The binder covered a patch of helix, strands and loops on a bacterial protein of the nuclear transport factor 2 family, a surface mixing aromatic and aliphatic side chains with several glutamines. The binder was a 116-residue nanobody, numbered here sequentially along its chain. All structures and binding effects described were computed, and however believable, none was measured.

Target sequence: MDHRQVWERYAQSWKVKTAKEKRALFAESLSPECVYQDPLQRCAGFEELEAYMLAFHQQIPGGHFVTKRFRTHHDKSIAEWDMCGADGQVLGDGVSFGEYDAAGRLVRMTGFFDVPDPQ

Starting binder: QVQLVESGGGLVRTGGSLRLSCAASGSGTVLLLVKWYRQAPGLQREWIATIRLNGDTEYASSVEGRFTGSRENEETVYLYLNNLEPEDTAVYYCEVIGFFSKGSYWGQGTQVTVSS

Backbone model:
């Protein structure tokens, strides 16, 4: 099980439209005990992550992430990505840190990107 | 285009309570991250509360224990102001933080006046 392949299945889960499609990809890429975190939200487990991804699509219909660079060693990864709209235009960018469990599934996904209202 | 409307302000006596609301007008826009601020006359705008999509809340020490934020649904957030003091007199604003290119949105504010 290649960390890059697991990461790309996870990234695809942001792109697919329905909760059912997202859950199928979660089962292939994520631990049920996963924790997602970024500057806007923390999501523990599949239910919270799915809800957050659906909220993402309400604001940015067709929004998705394109991995530009991926590095991995041991049980860690770092991905540099563009956030794209439905027509492929780049709307933002960022970096994500990943941690993988012994089964090779993502168990932590931590995103870093600029927000418009710094504290 | 998202428009935010704060409401629920008014005149209340010391020790009274108010419920403020922050709601999107027009579209069914999700209020992902809501921050409440207030601005008293002659002072800078002060952050007082944050309400996240999952219901998590954070408060400034000046209001913790007296103010409670809650989420009604994806489009409406409340701020309950309890045990009001004259020093709480201010215009209260909500800010909604959006993803990336969506930026942030502010309402026009709602006046809260606390009399002795």
């Amino acid at each position: 099980m290649d960390h890059r392949q697991v990461w790309e299945r996870y990234a695809q889960s942001w792109k697919v439209k329905t909760a059912k499609e997202k859950r199928a990809l979660f089962a292939e890429s994520l631990s049920p005990e996963c924790v997602y975190q970024d500057p806007l939200q923390r999501c523990a487990g599949f239910e919270e992550l799915e809800a957050y991804m659906l909220a993402f699509h309400q604001q940015i219909p067709g929004g998705h992430f394109v991995t530009k660079r991926f590095r991995t060693h041991h049980d860690k990864s770092i991905a540099e990505w563009d956030m794209c709209g439905a027509d492929g235009q780049v709307l933002g960018d960022g970096v994500s840190f990943g941690e993988y469990d012994a089964a090779g599934r993502l168990v932590r996904m931590t995103g870093f990107f600029d927000v418009p209202d710094p504290q | 285009q998202v428009q935010l409307v704060e409401s629920g302000g008014g005149l209340v006596r010391t020790g009274g309570s108010l419920r403020l609301s922050c709601a999107a007008s027009g579209s069914g826009t999700v209020l992902l991250l809501v921050k409440w601020y207030r601005q008293a006359p002659g002072l800078q705008r002060e952050w007082i509360a944050t309400i996240r999509l999952n219901g998590d809340t954070e408060y400034a020490s000046s209001v913790e224990g007296r103010f409670t934020g809650s989420r009604e649904n994806e489009e409406t957030v409340y701020l309950y102001l309890n045990n009001l003091e004259p020093e709480d007199t201010a215009v209260y604003y909500c800010e909604v933080i959006g993803f990336f290119s969506k930026g942030s949105y502010w309402g026009q504010g709602t006046q809260v006046t606390v009399s002795s």

At the start, the binder's CDR1 lay against target Leu40, Tyr52, Gln58 and Gln59, while CDR2 hydrogen-bonded to the target's Leu40 to Arg42 stretch. In CDR3, Phe99 touched target Leu40, Tyr52, Phe56, Gln59 and Ile60, and Phe100 met target Trp81, Met83 and Phe113. Each mutant was made from the running best, initially this design, and compared with it.

The binder was first altered by p.Ile97Asn, p.Phe99Asn and p.Gly103Phe, all in CDR3. Its predicted grip was thereby greatly loosened, and no reliable pose emerged. Ile97 had rested on target Pro116 and Asp117, and Phe99 among largely nonpolar residues. Small polar amides were probably poor substitutes, though the new bulk at 103 could also have interfered.

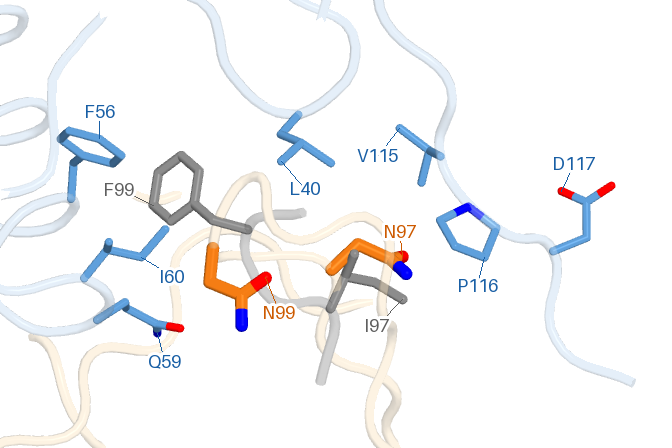
Binder changes p.Phe99Asn and p.Ile97Asn near target Leu40, Phe56, Gln59 and Pro116, with old side chains gray, new ones orange and target residues blue. Only one of the repeated predictions is pictured each time, with dashes for its possible hydrogen bonds; the text goes by what most predictions agree on, which may be fewer bonds.

The complex with the mutant bearing p.Leu32Met, p.Arg52Leu and p.Phe99Ile was predicted to be far looser than with the running best. Its placement was uncertain. Leucine could not repeat Arg52's hydrogen bond to the target's Leu40 backbone, and the other changes reshaped side chains that had touched target Leu40 and Tyr52.

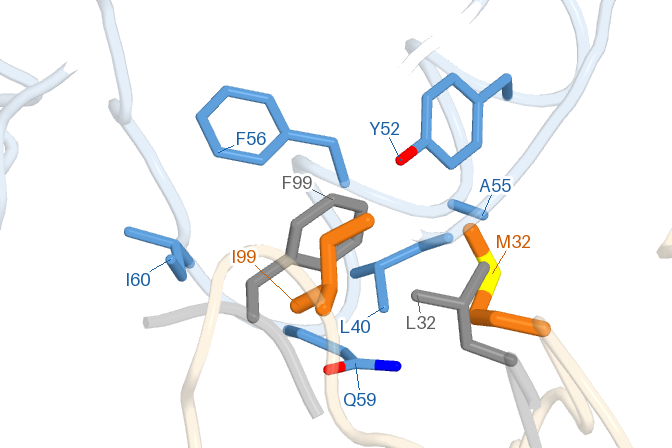
Changes p.Phe99Ile and p.Leu32Met beside target Leu40, Tyr52 and Phe56.

The bottom line on p.Phe99Pro with p.Ser104Ala was poorer predicted binding, without a dependable pose. Ser104 had only grazed target Pro116, so suspicion fell on the proline, which lacked both the aromatic ring and a backbone NH. Phe99's backbone had hydrogen-bonded to target Gln59.

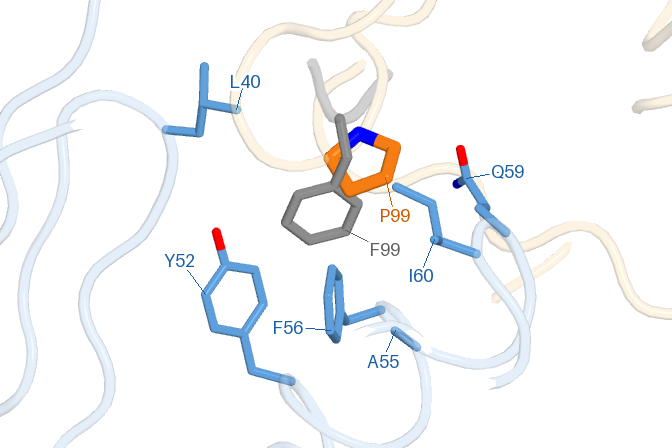
Change p.Phe99Pro among target Tyr52, Phe56 and Gln59.

Once p.Val30Tyr and p.Leu33Ile were in CDR1, computed affinity was much lower, and the mutant could not be placed with confidence. Val30 had lain against target Gln58, and Leu33 against target Leu40. A large ring or a shifted branch point may have spoiled these fits.

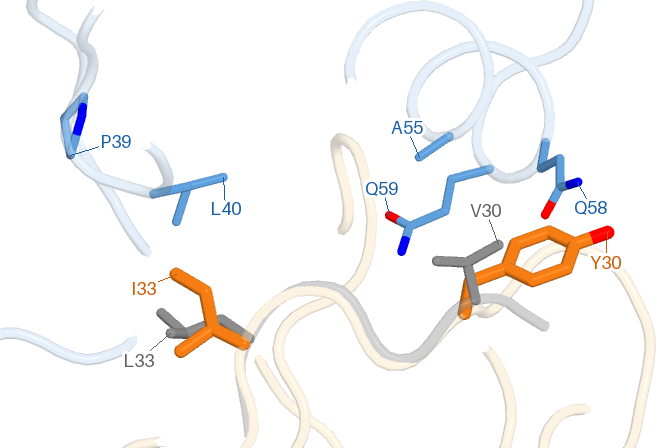
Changes p.Val30Tyr and p.Leu33Ile near target Leu40, Gln58 and Gln59, with the mutant overlaid on the earlier pose.

The binder was next altered by p.Phe99Arg alone. Its modelled grip weakened sharply, leaving no trustworthy pose. This isolated position 99: a flexible, charged side chain apparently could not replace a ring lodged among target Leu40, Tyr52, Phe56 and Ile60.

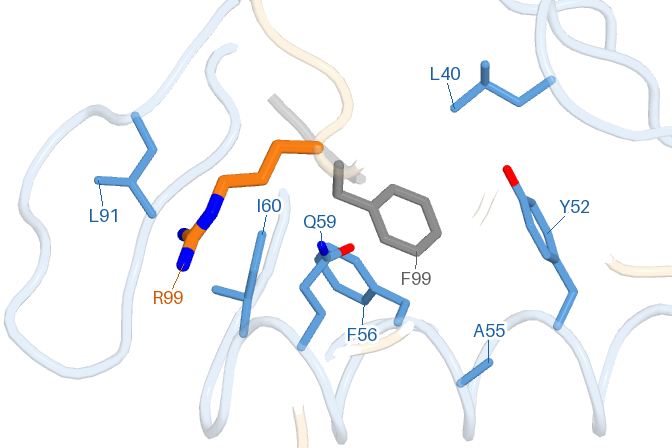
Change p.Phe99Arg among target Leu40, Tyr52, Phe56 and Ile60.

With p.Arg52Glu, p.Asn54Gln and p.Phe99Gly, the predicted complex was much looser than with the running best. No convincing arrangement was found. Glycine removed the ring altogether, glutamate could not donate Arg52's hydrogen bond, and glutamine lengthened a side chain that had bonded to target Gln41 and the Arg42 backbone.

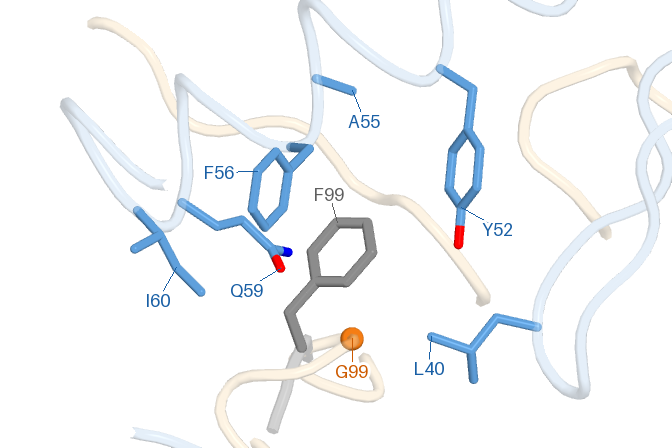
Change p.Phe99Gly beside target Leu40, Tyr52 and Phe56.

For p.Leu53Phe with p.Gly98Met, the upshot was improved predicted binding. Both positions had scarcely reached the target. Now Phe53 in CDR2 leaned on target Tyr52 and Ala55, Met98 in CDR3 met target Gln59, and binder Phe100 gained target Phe56. Larger side chains plausibly filled spare room, though the credit could not be divided. This mutant became the running best.

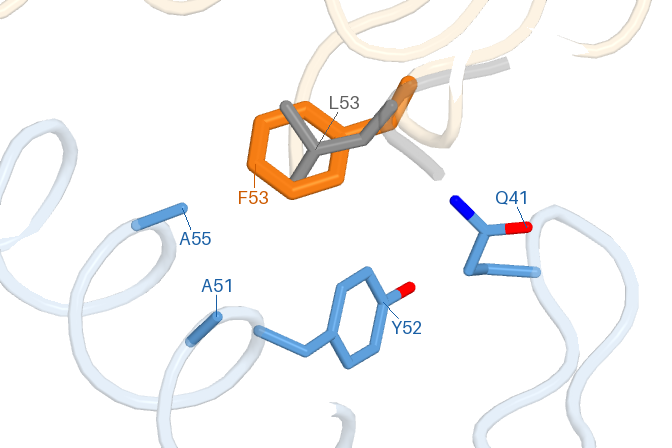
Change p.Leu53Phe beside target Gln41, Ala51, Tyr52 and Ala55.

After p.Leu32Gln and p.Phe100Met, expected affinity was lower. Gln32 only brushed target Leu40 and Tyr52, where leucine had packed. Met100 kept target Trp81, Met83 and Phe113 and reached Gly92 and Asp93, but lost Phe56 and Phe65. A flexible chain seemed to fill this aromatic pocket less well than a ring.

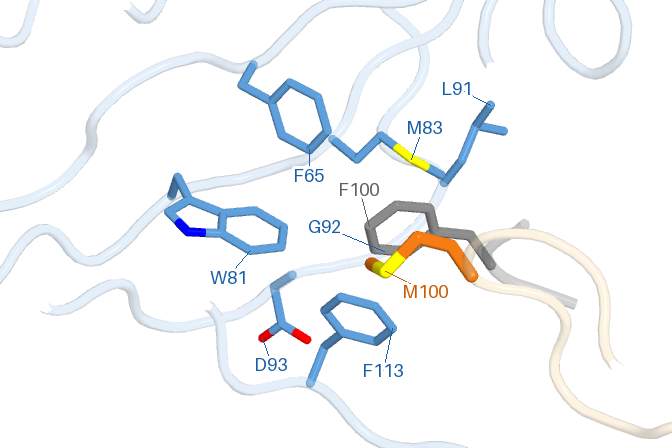
Change p.Phe100Met among target Phe65, Trp81, Met83 and Phe113.

Altering the binder by p.Asn54Asp and p.Phe100Leu greatly slackened its predicted grip, and the pose became unreliable. Aspartate put a charge where Asn54 had touched target Gln41, not far from target Glu48. Leucine offered the aromatic pocket less surface than Phe100 had. Either could have hurt.

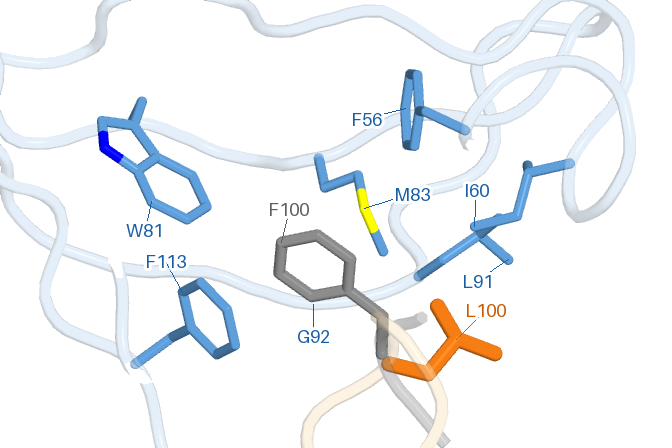
Change p.Phe100Leu near target Phe56, Trp81, Met83 and Phe113.

The complex carrying p.Thr29Ile, p.Phe53Thr and p.Phe100Leu was modelled as far looser than that of the running best. It had no well-defined pose. Thr29's backbone had bonded to target Gln58, threonine at 53 offered less to target Tyr52 and Ala55, and the pocket again lost its ring.

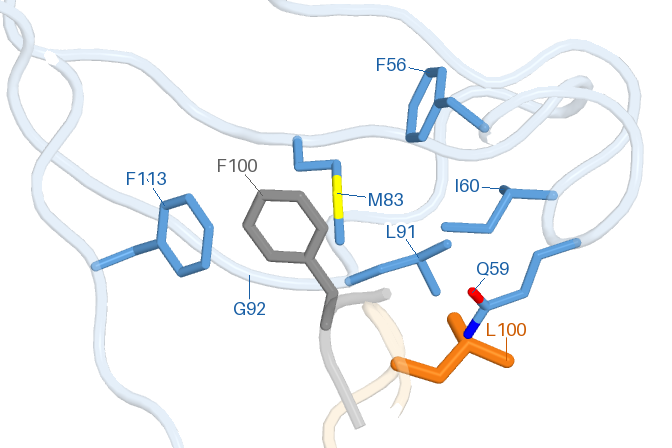
Change p.Phe100Leu near target Phe56, Met83, Leu91 and Phe113.

The net result of p.Ile97Leu, p.Phe99Tyr and p.Ser101Val was much poorer predicted binding. Tyr99 reached target Trp14, Phe65 and Phe113 and hydrogen-bonded to Tyr36, but gave up Ala55 and Gln59. Leu97 lost target Pro116, Val101 made no lasting contact, and binder Phe100 left target Phe56. The hydroxyl may have drawn the ring deeper at its neighbors' expense.

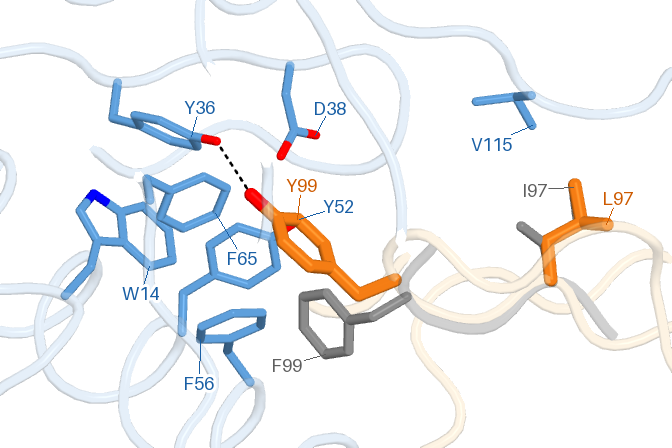
Changes p.Phe99Tyr and p.Ile97Leu with target Trp14, Tyr36, Tyr52 and Phe65.

Once p.Gly28Arg was in CDR1, predicted affinity was higher. Glycine had hardly touched the target, whereas arginine lay against target Gln59 and Pro61, suggesting a gain from packing rather than charge pairing. Binder Val30 and Glu74 picked up target Gln59 and Gln58 respectively, although Met98 lost Gln59. This mutant was carried forward.

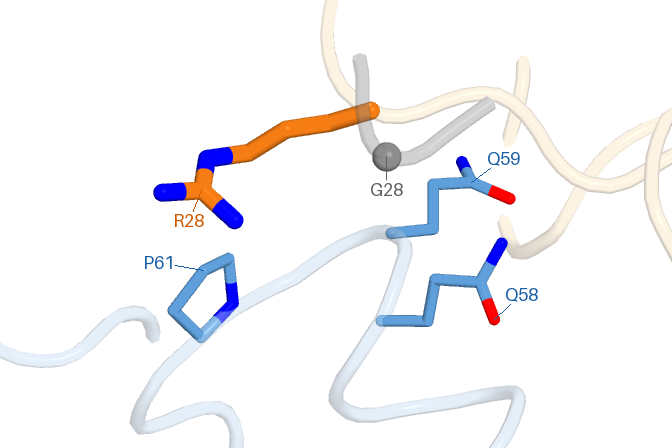
Change p.Gly28Arg beside target Gln58, Gln59 and Pro61.

The binder was then altered by p.Arg28Gly, p.Leu32Pro and p.Asn54Leu. Its computed grip tightened. Position 28 lost its contacts, and Pro32 gave up target Leu40 and Tyr52. However, Leu54 packed against target Gln41 and Glu48 and bonded to Gln41 through its backbone, while binder Arg52 bonded to the target's Pro39 and Leu40 backbone. A better-seated CDR2 may have outweighed the CDR1 losses. All three changes entered the running best.

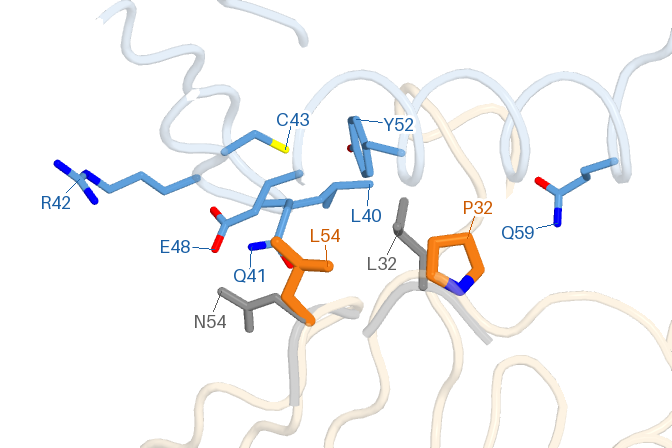
Changes p.Asn54Leu and p.Leu32Pro with target Leu40, Gln41, Glu48 and Tyr52.

The complex bearing only p.Phe99Leu was predicted to be far looser than with the running best. Leucine kept the ring's partners, target Tyr52, Ala55, Phe56 and Gln59, so the loss was not obvious locally. Elsewhere, binder Phe100 lost target Trp81, Ser101 lost target Phe113, and Val30 lost its bond to target Gln59. The ring perhaps also helped position the surrounding loops.

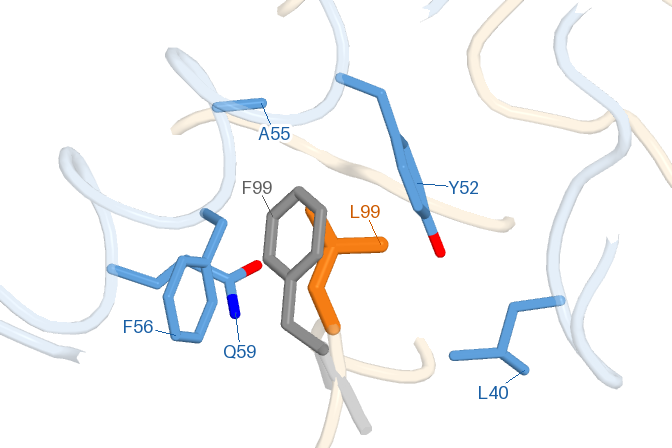
Change p.Phe99Leu among target Leu40, Tyr52, Ala55, Phe56 and Gln59.

Taken together, p.Val30Leu, p.Arg52Thr and p.Phe99Ile meant poorer predicted binding. Leu30 gained target Ala55 but lost the backbone bond to Gln59. Thr52 bonded to target Gln41 instead of the Pro39 and Leu40 backbone, and Ile99 no longer packed against target Gln59. The missing ring was a likely contributor.

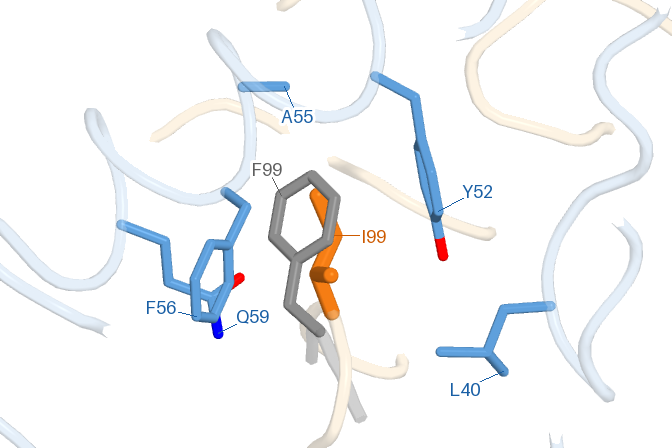
Change p.Phe99Ile among target Tyr52, Ala55, Phe56 and Gln59.

With p.Arg52Thr and p.Leu54Tyr in the sequence, computed affinity was about unchanged. Thr52 again traded arginine's bonds for one to target Gln41. Tyr54 kept leucine's contacts and added a hydrogen bond to the target's Glu48 backbone. Arg52 was thus replaceable here, possibly because the new bonds compensated. The running best stayed in place.

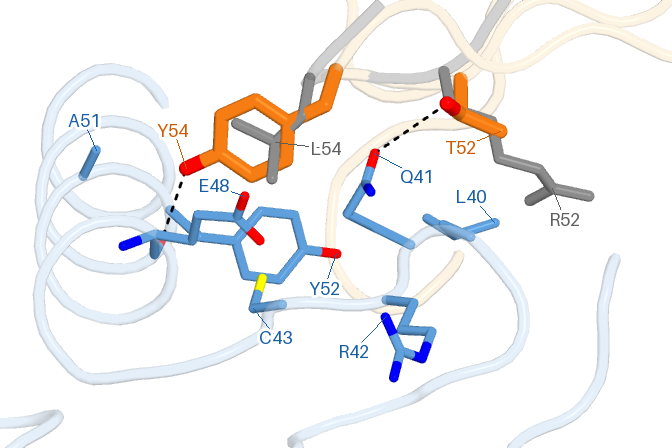
Changes p.Leu54Tyr and p.Arg52Thr beside target Leu40, Gln41 and Glu48.

Introducing p.Asp56Leu, p.Phe100Ile and p.Ser104Asp greatly loosened the binder's predicted grip. Positions 56 and 104 were marginal contacts before and after. Phe100 had sat among target Trp14, Phe56, Phe65, Trp81, Met83 and Phe113, but Ile100 reached only Ile60, and binder Lys102 lost target Met83 and Leu91. Vacating the pocket was the likeliest cause.

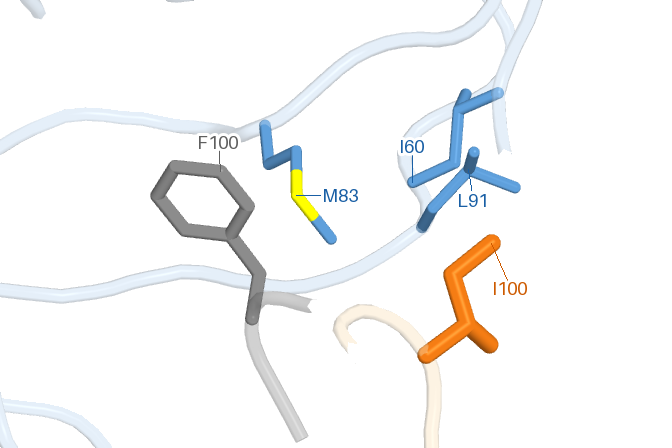
Change p.Phe100Ile near target Ile60, Met83 and Leu91, with the old binder overlaid on the new pose.

The complex with p.Val34Ala and p.Phe53Leu was predicted to be tighter than with the running best. Leu53 retained target Tyr52, Ala55 and the backbone bond to Gln41, so a ring was unnecessary there. Binder Asp56 gained a bond to target Gln41, Ile97 regained target Pro116, and Phe99 regained target Leu40, while a few other contacts lapsed. Position 34 had no stable target contact, so any effect was presumably indirect. Both changes were kept.

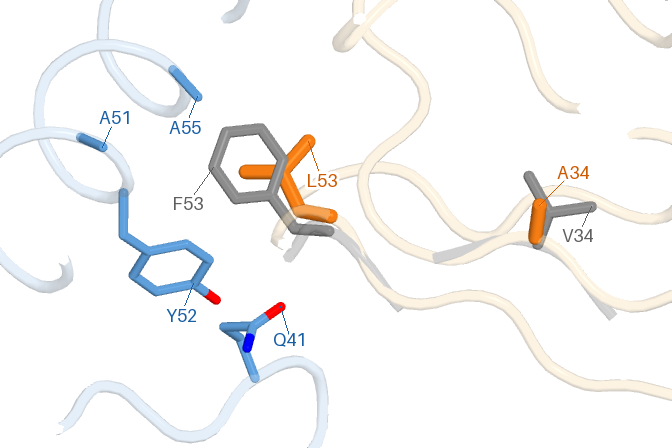
Changes p.Phe53Leu and p.Val34Ala, shown with target Gln41, Ala51, Tyr52 and Ala55.

The bottom line on p.Arg52Lys, p.Ile97Glu and p.Phe100Met was much poorer predicted binding. Lysine did not reproduce arginine's bonds to the target backbone, Glu97 moved from target Pro116 to Val115, and Met100 again missed target Phe56 and Phe65. A new bond from binder Ser104 to the target's Asp117 backbone evidently did not compensate.

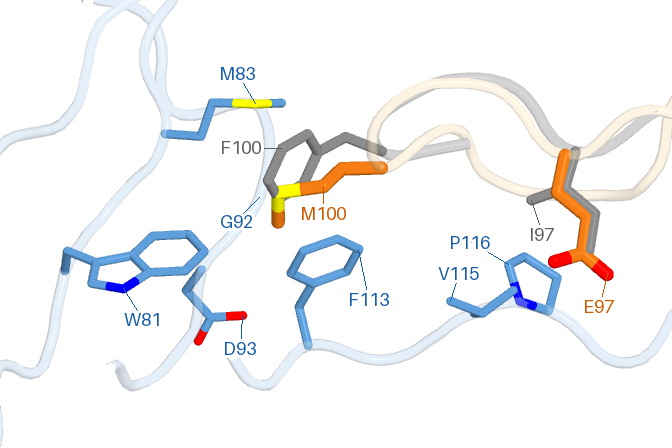
Changes p.Phe100Met and p.Ile97Glu near target Trp81, Met83, Phe113, Val115 and Pro116.

The best design overall was therefore the mutant that had introduced p.Val34Ala and p.Phe53Leu. It differed from the start by p.Leu32Pro, p.Val34Ala, p.Asn54Leu and p.Gly98Met, positions 28 and 53 having reverted. It had a confidently modelled interface and far better predicted binding than the start.

Final binder: QVQLVESGGGLVRTGGSLRLSCAASGSGTVLPLAKWYRQAPGLQREWIATIRLLGDTEYASSVEGRFTGSRENEETVYLYLNNLEPEDTAVYYCEVIMFFSKGSYWGQGTQVTVSS

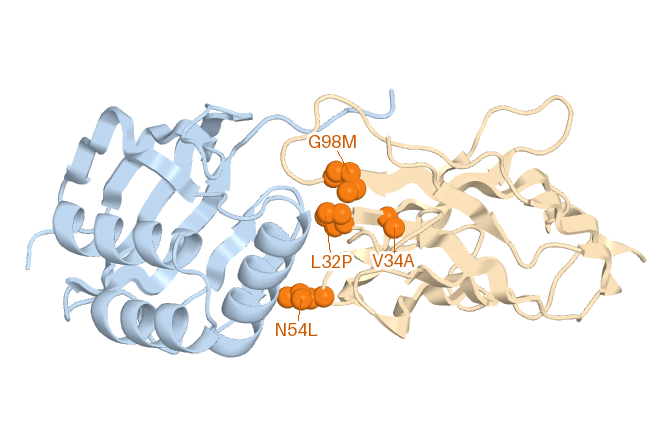
The whole final complex, with the target pale blue, the binder pale orange and side chains differing from the start as orange spheres.

Above all, the predictions favored two adjacent phenylalanines in CDR3. Phe99 covered target Leu40, Tyr52, Ala55, Phe56 and Gln59, and Phe100 filled the pocket of target Phe56, Phe65, Trp81, Met83 and Phe113. Every mutant replacing either fared worse, although only position 99 was tested alone. Nearby, the favored design set nonpolar Ile97 against target Pro116 and Met98 against target Gln59.

In CDR2, the predictions favored hydrophobic side chains at 53 and 54, facing target Tyr52, Ala55 and Glu48, with backbone bonds to target Gln41. Position 52 suited a hydrogen-bond donor that could reach the target, either arginine or, alongside Tyr54, threonine. CDR1 retained Val30 and Leu33 against target Gln58 and Leu40, but could spare the packing at 28 and 32. The things to avoid were aliphatic substitutes for either CDR3 ring, charge or an added hydroxyl at 99, and probably polar residues at 97.